Side-chain edits in a nanobody designed against CbiX

The target is the cobalamin biosynthesis protein CbiX from Oceanospirillum, possibly a single domain of it. Every structure and binding effect described here is inferred by computation, and none has been observed.

Target: MQQQKKVLVLLAHGSRDPRWQEPFHQLTQQITESQNNPVYLAFMELCSPSLEEVVAQVDSQQYQQLEIIPLFFSAGRHLRHDVPQQIEELARKYPQLSIHLQGPIGLHPKMTQTLTELIQDM

Starting nanobody: QVQLAESGGGLVQAGGSLRLSCAASGRTSGLNSMGWFRQAPGKERDFVAGINLKDGSTYYADSVKGRFTITRDNYKNTLYLQMDSLKPEDTAVYYCKGNTVTIGGPPPDDVWGQGTLVTVSS

The predicted pose of the binder on its target:
């Protein structure tokens, strides 16, 4: 049984307002506690750290796979254009990594099911 | 999908040389880069050398710079690692890896070879 060592990166939009950022930090802590892979939080813009800054902090000589999980409800222009371009640059800088950008988590069937159940209770 | 097969490992005296080969088959056009990792007994799998398949740039771990050379034969779809001035600390199983950049969909399949053992005696 071969298991690739991977790093998970939660990717959020970003804001200059720390109050906007705080729920994402709390979520990242909860996710980190629920599993064995390292988990990092990155922002696309307006605050640190960026995706590139997070990847630079990772000990890339030990890790083989980068999983990027967009904390969005839908794929917008950033996920269709800007983030893929950043990923191509990261793949050049870190040739030892395979990189996977997941679809936005809000479109995952389990997310849809959870929202349906929550709204039924309202 | 891509299949990778390593060869060329063996026993060699310190100061000697070996050349490892990695034959790639299948959908190799989907790879962004290829490279070598190694795993010494009781240690984590570490990056050794890589080559970007788009522009041919090469990258080396500090511990092997000046001693190892990564090359690729596009005609034969084969990756090589020339290892010179070998030291006992180079003893490890050497793995060929193909790296992908994937956007959306499920995570990609494992793109590792089976490994080839290099033993460097003093």
């Amino acid at each position: 049984m071969q298991q690739q060592k991977k790093v998970l990166v939660l990717l959020a939009h970003g804001s200059r307002d720390p109050r906007w950022q705080e729920p994402f930090h709390q979520l990242t802590q909860q996710i980190t506690e629920s599993q064995n892979n390292p988990v990092y939080l990155a922002f696309m813009e307006l605050c640190s750290p960026s995706l590139e800054e997070v990847v630079a902090q990772v000990d890339s000589q030990q890790y083989q796979q980068l999983e990027i999980i967009p904390l969005f409800f839908s794929a917008g222009r950033h996920l269709r254009h800007d983030v893929p371009q950043q990923i191509e640059e990261l793949a050049r800088k870190y040739p030892q990594l395979s990189i996977h950008l997941q679809g936005p988590i809000g479109l995952h069937p389990k997310m849809t099911q959870t929202l349906t159940e929550l709204i039924q209770d309202m | 999908q891509v299949q990778l097969a390593e060869s060329g490992g063996g026993l060699v005296q310190a100061g000697g040389s070996l050349r490892l080969s990695c034959a790639a088959s299948g959908r190799t056009s989907g790879l962004n880069s290829m490279g070598w990792f190694r795993q010494a007994p009781g240690k984590e799998r570490d990056f050794v050398a890589g080559i970007n398949l788009k522009d041919g740039s090469t990258y080396y771990a500090d511990s092997v710079k000046g001693r190892f050379t990564i090359t690729r034969d596009n005609y034969k779809n084969t990756l090589y690692l020339q290892m010179d001035s070998l030291k006992p600390e180079d003893t490890a199983v050497y793995y060929c890896k193909g790296n992908t950049v994937t956007i959306g969909g499920p995570p990609p399949d494992d793109v590792w070879g089976q490994g080839t053992l290099v033993t460097v005696s003093s």

Residues are numbered sequentially along each chain, not by an antibody scheme. In the starting design, the binder's CDR3 runs alongside the target strand from S98 to L101, pairing backbone to backbone. The binder's S33 and Y59 meet the target's P95, and its D55 forms a salt bridge with the target's R92. Framework residues F37, F47 and W112 lie against a group of target glutamines: Q4, Q61, Q64 and Q96. Each variant is made from the running best and compared with it.

1. N99A and T100S shorten adjacent CDR3 residues. The binder's N99 hydrogen-bonds to the target's P95 backbone and touches Q96 and L97, while T100 binds the target's S98 and I99 through its backbone. The variant comes out about level in the prediction, so the starting design stays. A99 gives up the bond to P95 and rests against the target's S98, and S100 keeps the backbone bonds. The asparagine's contacts appear dispensable, although the edits could offset each other.

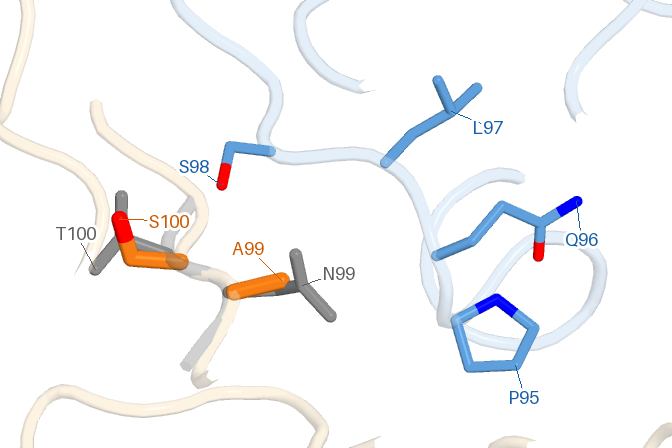
N99A and T100S near target residues P95 to S98, with old side chains in gray, new ones in orange and the target's residues in blue. These views use one predicted model apiece and draw its polar contacts as dashes; the text counts only contacts that most of the models share.

2. V101H and G105H put histidines into CDR3. The binder's V101 only grazes the target's I87, E88, A91 and I99, and the G105 backbone hydrogen-bonds to the target's H100. Predicted binding is essentially unchanged, and neither edit is kept. Both histidines make only glancing contact, and that backbone bond disappears. The pose shifts, with CDR1 gaining contacts at the target's A91 and R92 as others lapse, which may amount to an even trade.

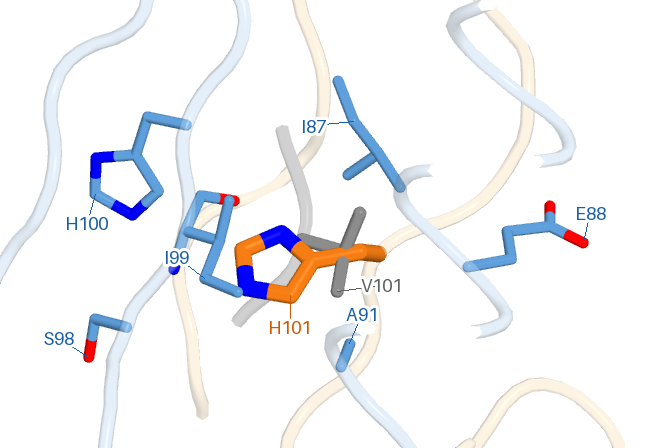
V101H among the target's I87, E88, A91 and I99.

3. K97T comes with V101R. The binder's K97 lies along the target's Q64 and hydrogen-bonds to its backbone and to S98, whereas V101 makes only light contact. This variant is expected to be a much weaker binder and is dropped. No reliable pose emerges. Threonine is probably too short to replace the lysine's bonds, and arginine may fit poorly beside the target's helix, but their effects cannot be separated.

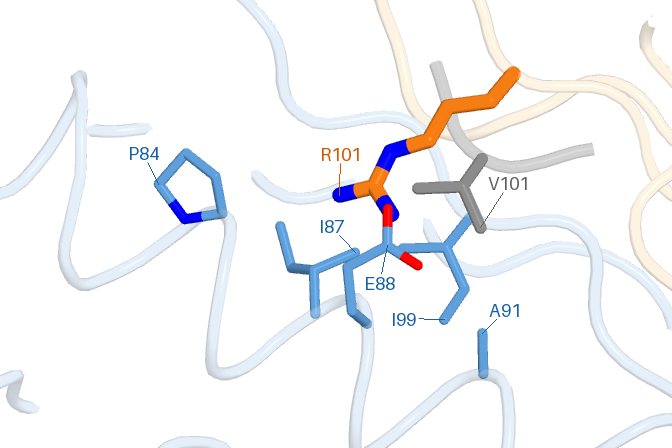
V101R near the target's I87, E88, A91 and I99, overlaid on the earlier design's pose.

4. T100Y and I103Y add aromatic rings to CDR3. The binder's T100 pairs with the target strand, and I103 sits against the target's P84 and L101. The variant outperforms the starting design in silico and becomes the running best. The tyrosines preserve those contacts, and the binder's T102 gains a hydrogen bond to the target's H100, though a few contacts elsewhere lapse. A ring may cover the nonpolar P84 and L101 patch more fully, but either edit could supply the gain.

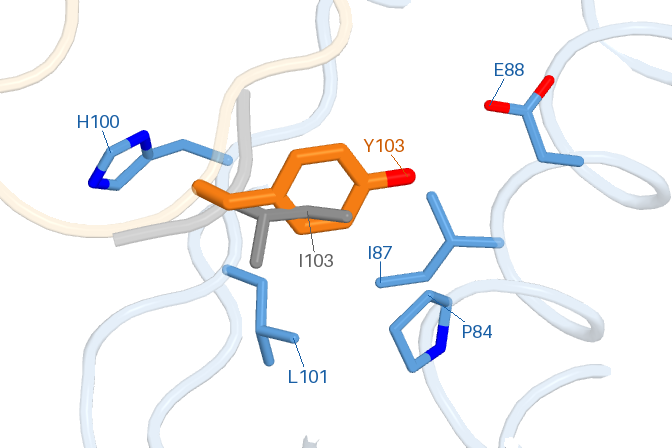
I103Y beside the target's P84, I87 and L101.

5. G30S and N99S introduce serines. The binder's G30, in CDR1, has no lasting contact with the target, while N99 bonds to the target's P95 backbone and now touches L97 and S98. The pair is predicted to stabilize the complex, and both edits are carried forward. S30 remains out of steady contact, S99 keeps only the contact with S98, and the binder's F47 regains a backbone bond to the target's Q61. A smaller residue at 99 may let the nanobody settle better, or S30 may act indirectly on CDR1.

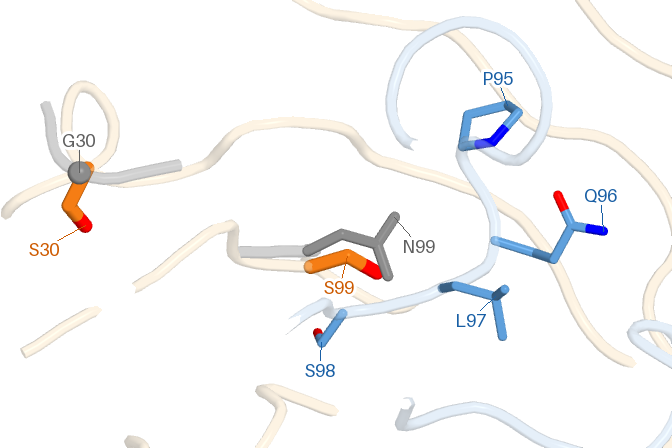
N99S and G30S, shown with the target's P95 to S98.

6. N52Q lengthens a CDR2 residue that brushes the target's A91, R92 and P95. It comes with T102I, replacing a threonine that pairs with the target's I99 and L101 and hydrogen-bonds to H100. The variant comes out far behind in the prediction and is set aside. Q52 reaches the A91 backbone and R92, and I102 keeps the strand pairing but only touches H100. The binder's F37 and F47 lose hold of the target's Q64 and Q61. Losing the threonine hydroxyl may be costly, or the longer glutamine may displace the framework.

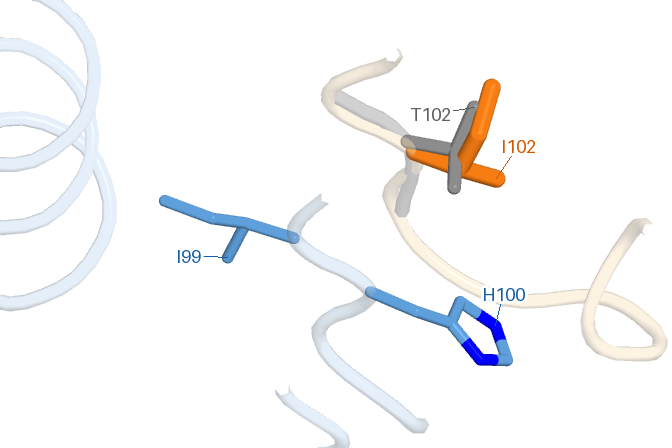
T102I next to the target's I99 and H100.

7. D55K reverses a charge in CDR2. In the running best, the binder's D55 rests against the target's R92, though without the original salt bridge. The variant is expected to be a weaker binder, so aspartate stays. K55 still touches R92, and no other contact changes. The likely cause is electrostatic, since a positive side chain now neighbors the positive arginine.

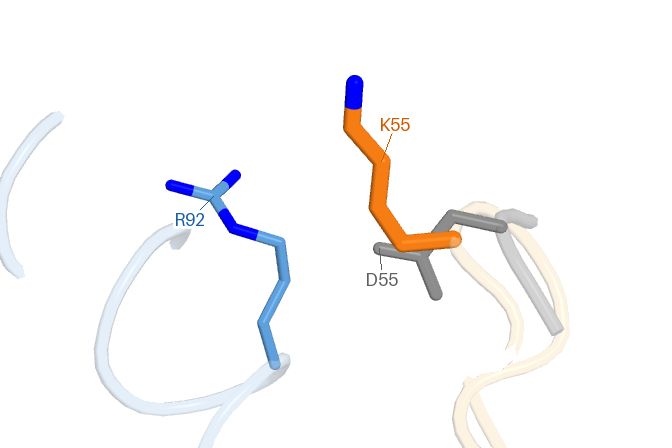
D55K beside the target's R92.

8. Y100F removes a hydroxyl, and Y103G removes a whole side chain. The binder's Y100 pairs with the target strand, while Y103 covers the target's P84, I87 and L101. The variant underperforms badly in silico and is discarded. Its placement on the target is uncertain. Glycine is the likelier culprit, as it would uncover the nonpolar patch and loosen the loop, but Y100F is not tested alone.

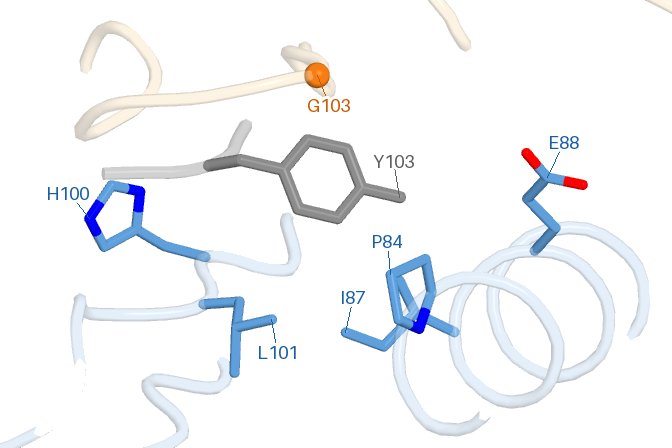
Y103G near the target's P84, I87 and L101, overlaid on the earlier design's pose.

9. Y100E is paired with P107V. The binder's Y100 holds the target's S98 and I99 by backbone bonds, and P107 lies against the target's H100. These edits are predicted to destabilize the complex greatly, and neither is retained. E100 keeps the backbone bonds, and V107 touches the target's E67 as well as H100. The binder's T102 loses its backbone bond to H100, and Y59 leaves the target's Q96. Such modest changes do not explain the large drop; the added charge or the loss of proline's rigidity may contribute.

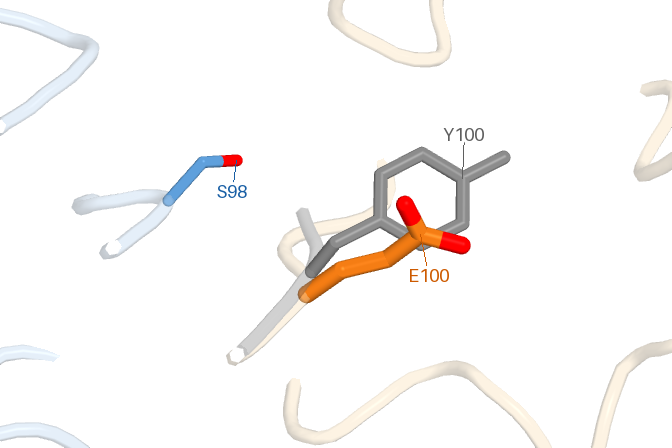
Y100E beside the target's S98.

10. P107N alone replaces the binder proline that leans on the target's H100. The variant is expected to be a far weaker binder, and proline stays. No dependable pose is found. Proline both restricts the backbone and offers a nonpolar face to the histidine ring, so it plausibly holds CDR3 in shape for strand pairing. That would also fit the result with valine.

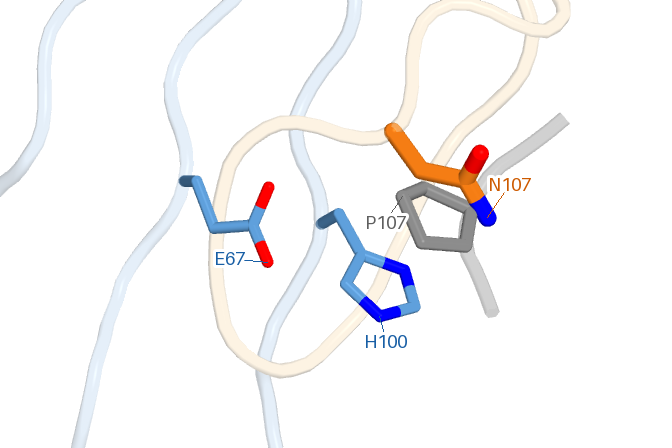
P107N near the target's E67 and H100, overlaid on the earlier design's pose.

11. S99V and Y100S enlarge one binder residue and shrink the next. S99 touches the target's S98, and Y100 makes backbone bonds to S98 and I99. In the prediction the variant falls far behind, leaving the running best in place. V99 spreads across the target's P95 to S98, but S100 loses the bond to S98, and contacts of the binder's F47, Y59 and T102 lapse. Serine at 100 is tolerated in the first variant, which casts suspicion on the branched valine, though the surrounding sequence now differs.

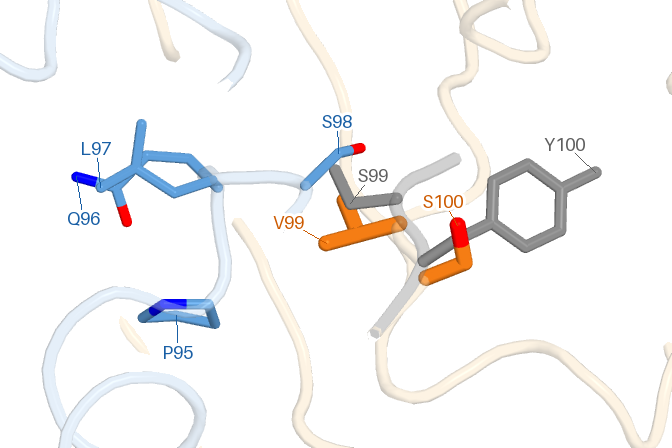
S99V and Y100S along the target's P95 to S98.

12. K97R comes with P107D. The binder's K97 now hydrogen-bonds to the backbones of the target's Q64 and Q96, and P107 contacts the target's H100. The variant underperforms by a wide margin in silico and is not kept. It has no well-defined pose. Losing the proline could suffice, and aspartate might also be repelled by the target's E67, so little can be concluded about arginine at 97.

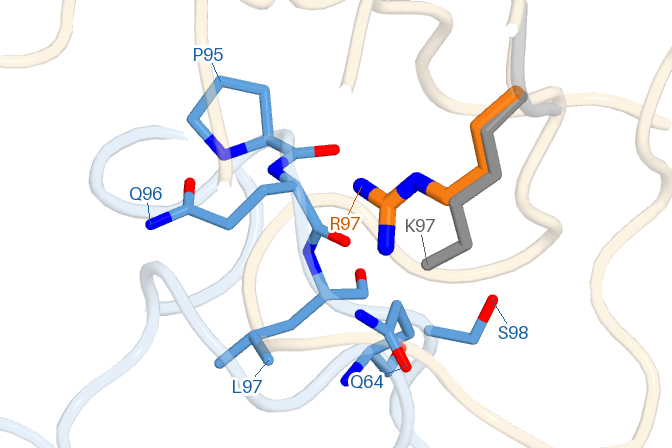
K97R near the target's Q64 and P95 to S98, overlaid on the earlier design's pose.

13. Y103N and D109S place small polar residues in CDR3. The binder's Y103 spans the target's P84, I87 and L101, whereas D109 has no persistent target contact. A large destabilization of the complex is predicted, and both edits are dropped. N103 reaches only L101, S109 just brushes the target's Q4, and the binder's F37, F47 and Y59 lose contacts. As with glycine, poor coverage of the nonpolar patch is the likely problem, though D109S may contribute.

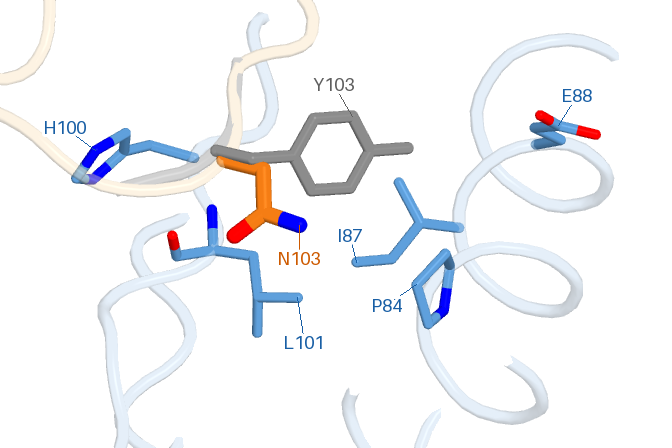
Y103N beside the target's P84, I87 and L101.

14. S33G removes a CDR1 side chain. The binder's S33 touches the target's P95 and hydrogen-bonds to its backbone. The variant comes out ahead in the prediction and becomes the running best. G33 hardly meets P95, but the binder's S99 now bonds to that backbone, and Y59 gains contact with the target's Y94. The freed space probably lets the target loop settle against these neighbors, with S99 taking over the hydrogen bond.

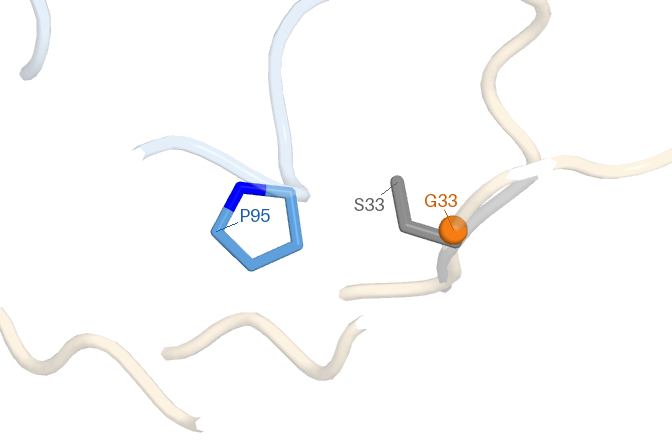
S33G next to the target's P95.

15. S99E puts a longer, charged side chain where the binder's serine bonds to the target's P95 backbone and touches S98. This variant is expected to be a much weaker binder, so serine remains. The model cannot place it with confidence. A carboxylate cannot donate a hydrogen bond to a backbone carbonyl, and it would probably be crowded and partly buried here.

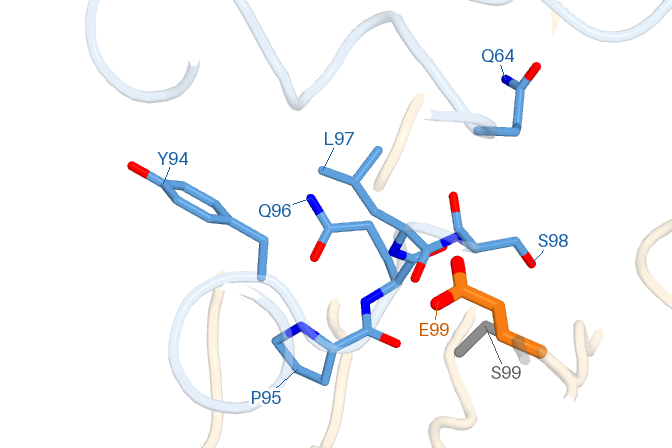
S99E near the target's Q64 and Y94 to S98, overlaid on the earlier design's pose.

16. Y103W and G104M add bulk to CDR3. The binder's Y103 rests on the target's P84 and L101, and G104 pairs with the L101 backbone. The variant underperforms in silico and is not adopted. W103 also reaches the target's I87, while M104 keeps the pairing and adds contacts with the target's H100 and G103. These added contacts do not explain the decline. Tryptophan may be oversized, or the loop may need glycine's conformational freedom.

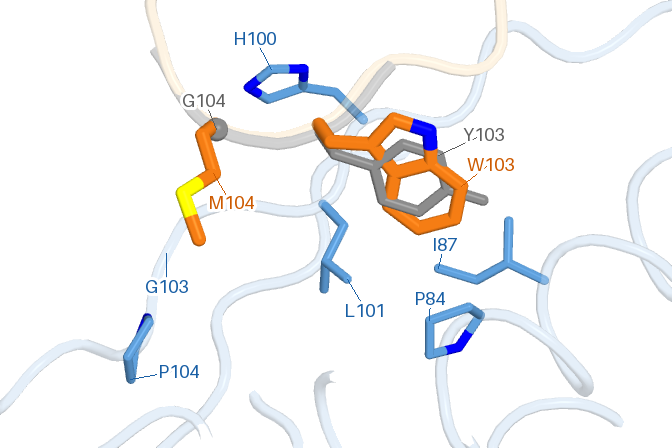
Y103W and G104M among the target's P84, I87, H100, L101 and G103.

The best design overall is variant 14, which carries G30S, S33G, N99S, T100Y and I103Y. It is expected to be a much stronger binder than the starting design, and its interface is modelled with confidence.

Final nanobody: QVQLAESGGGLVQAGGSLRLSCAASGRTSSLNGMGWFRQAPGKERDFVAGINLKDGSTYYADSVKGRFTITRDNYKNTLYLQMDSLKPEDTAVYYCKGSYVTYGGPPPDDVWGQGTLVTVSS

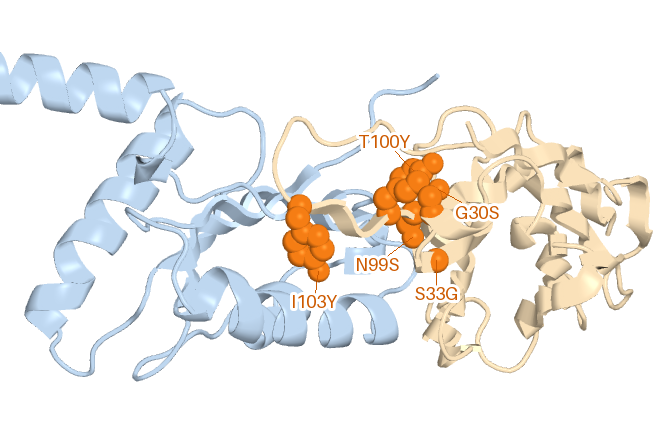
The final complex, with the target in pale blue, the binder in pale orange and the side chains that differ from the start as orange spheres.

Against this target, the predictions favor a CDR3 that pairs with the strand from S98 to L101 through binder positions 100, 102 and 104. They favor keeping T102 and P107 beside the target's H100, glycine at 104, and a large side chain such as tyrosine at 103 over the target's P84 and L101. Tyrosine at 100 and serine at 30 belong to the favored design, though neither is tested alone. Near the target's P95, the preference is for small binder residues, with glycine at 33 and serine at 99. Aspartate at 55 suits the target's R92, and the binder's K97 supplies bonds to the target's Q64 and Q96 backbones, with F37, F47 and W112 resting on the glutamine patch.

The predictions argue against a positive charge at binder position 55, glutamate at 99 and replacing the proline at 107. Less directly, they disfavor valine at 99 and small residues at 103. They also give no reason to add bulk merely for more contact, since several variants that touch more of the target locally fare worse overall.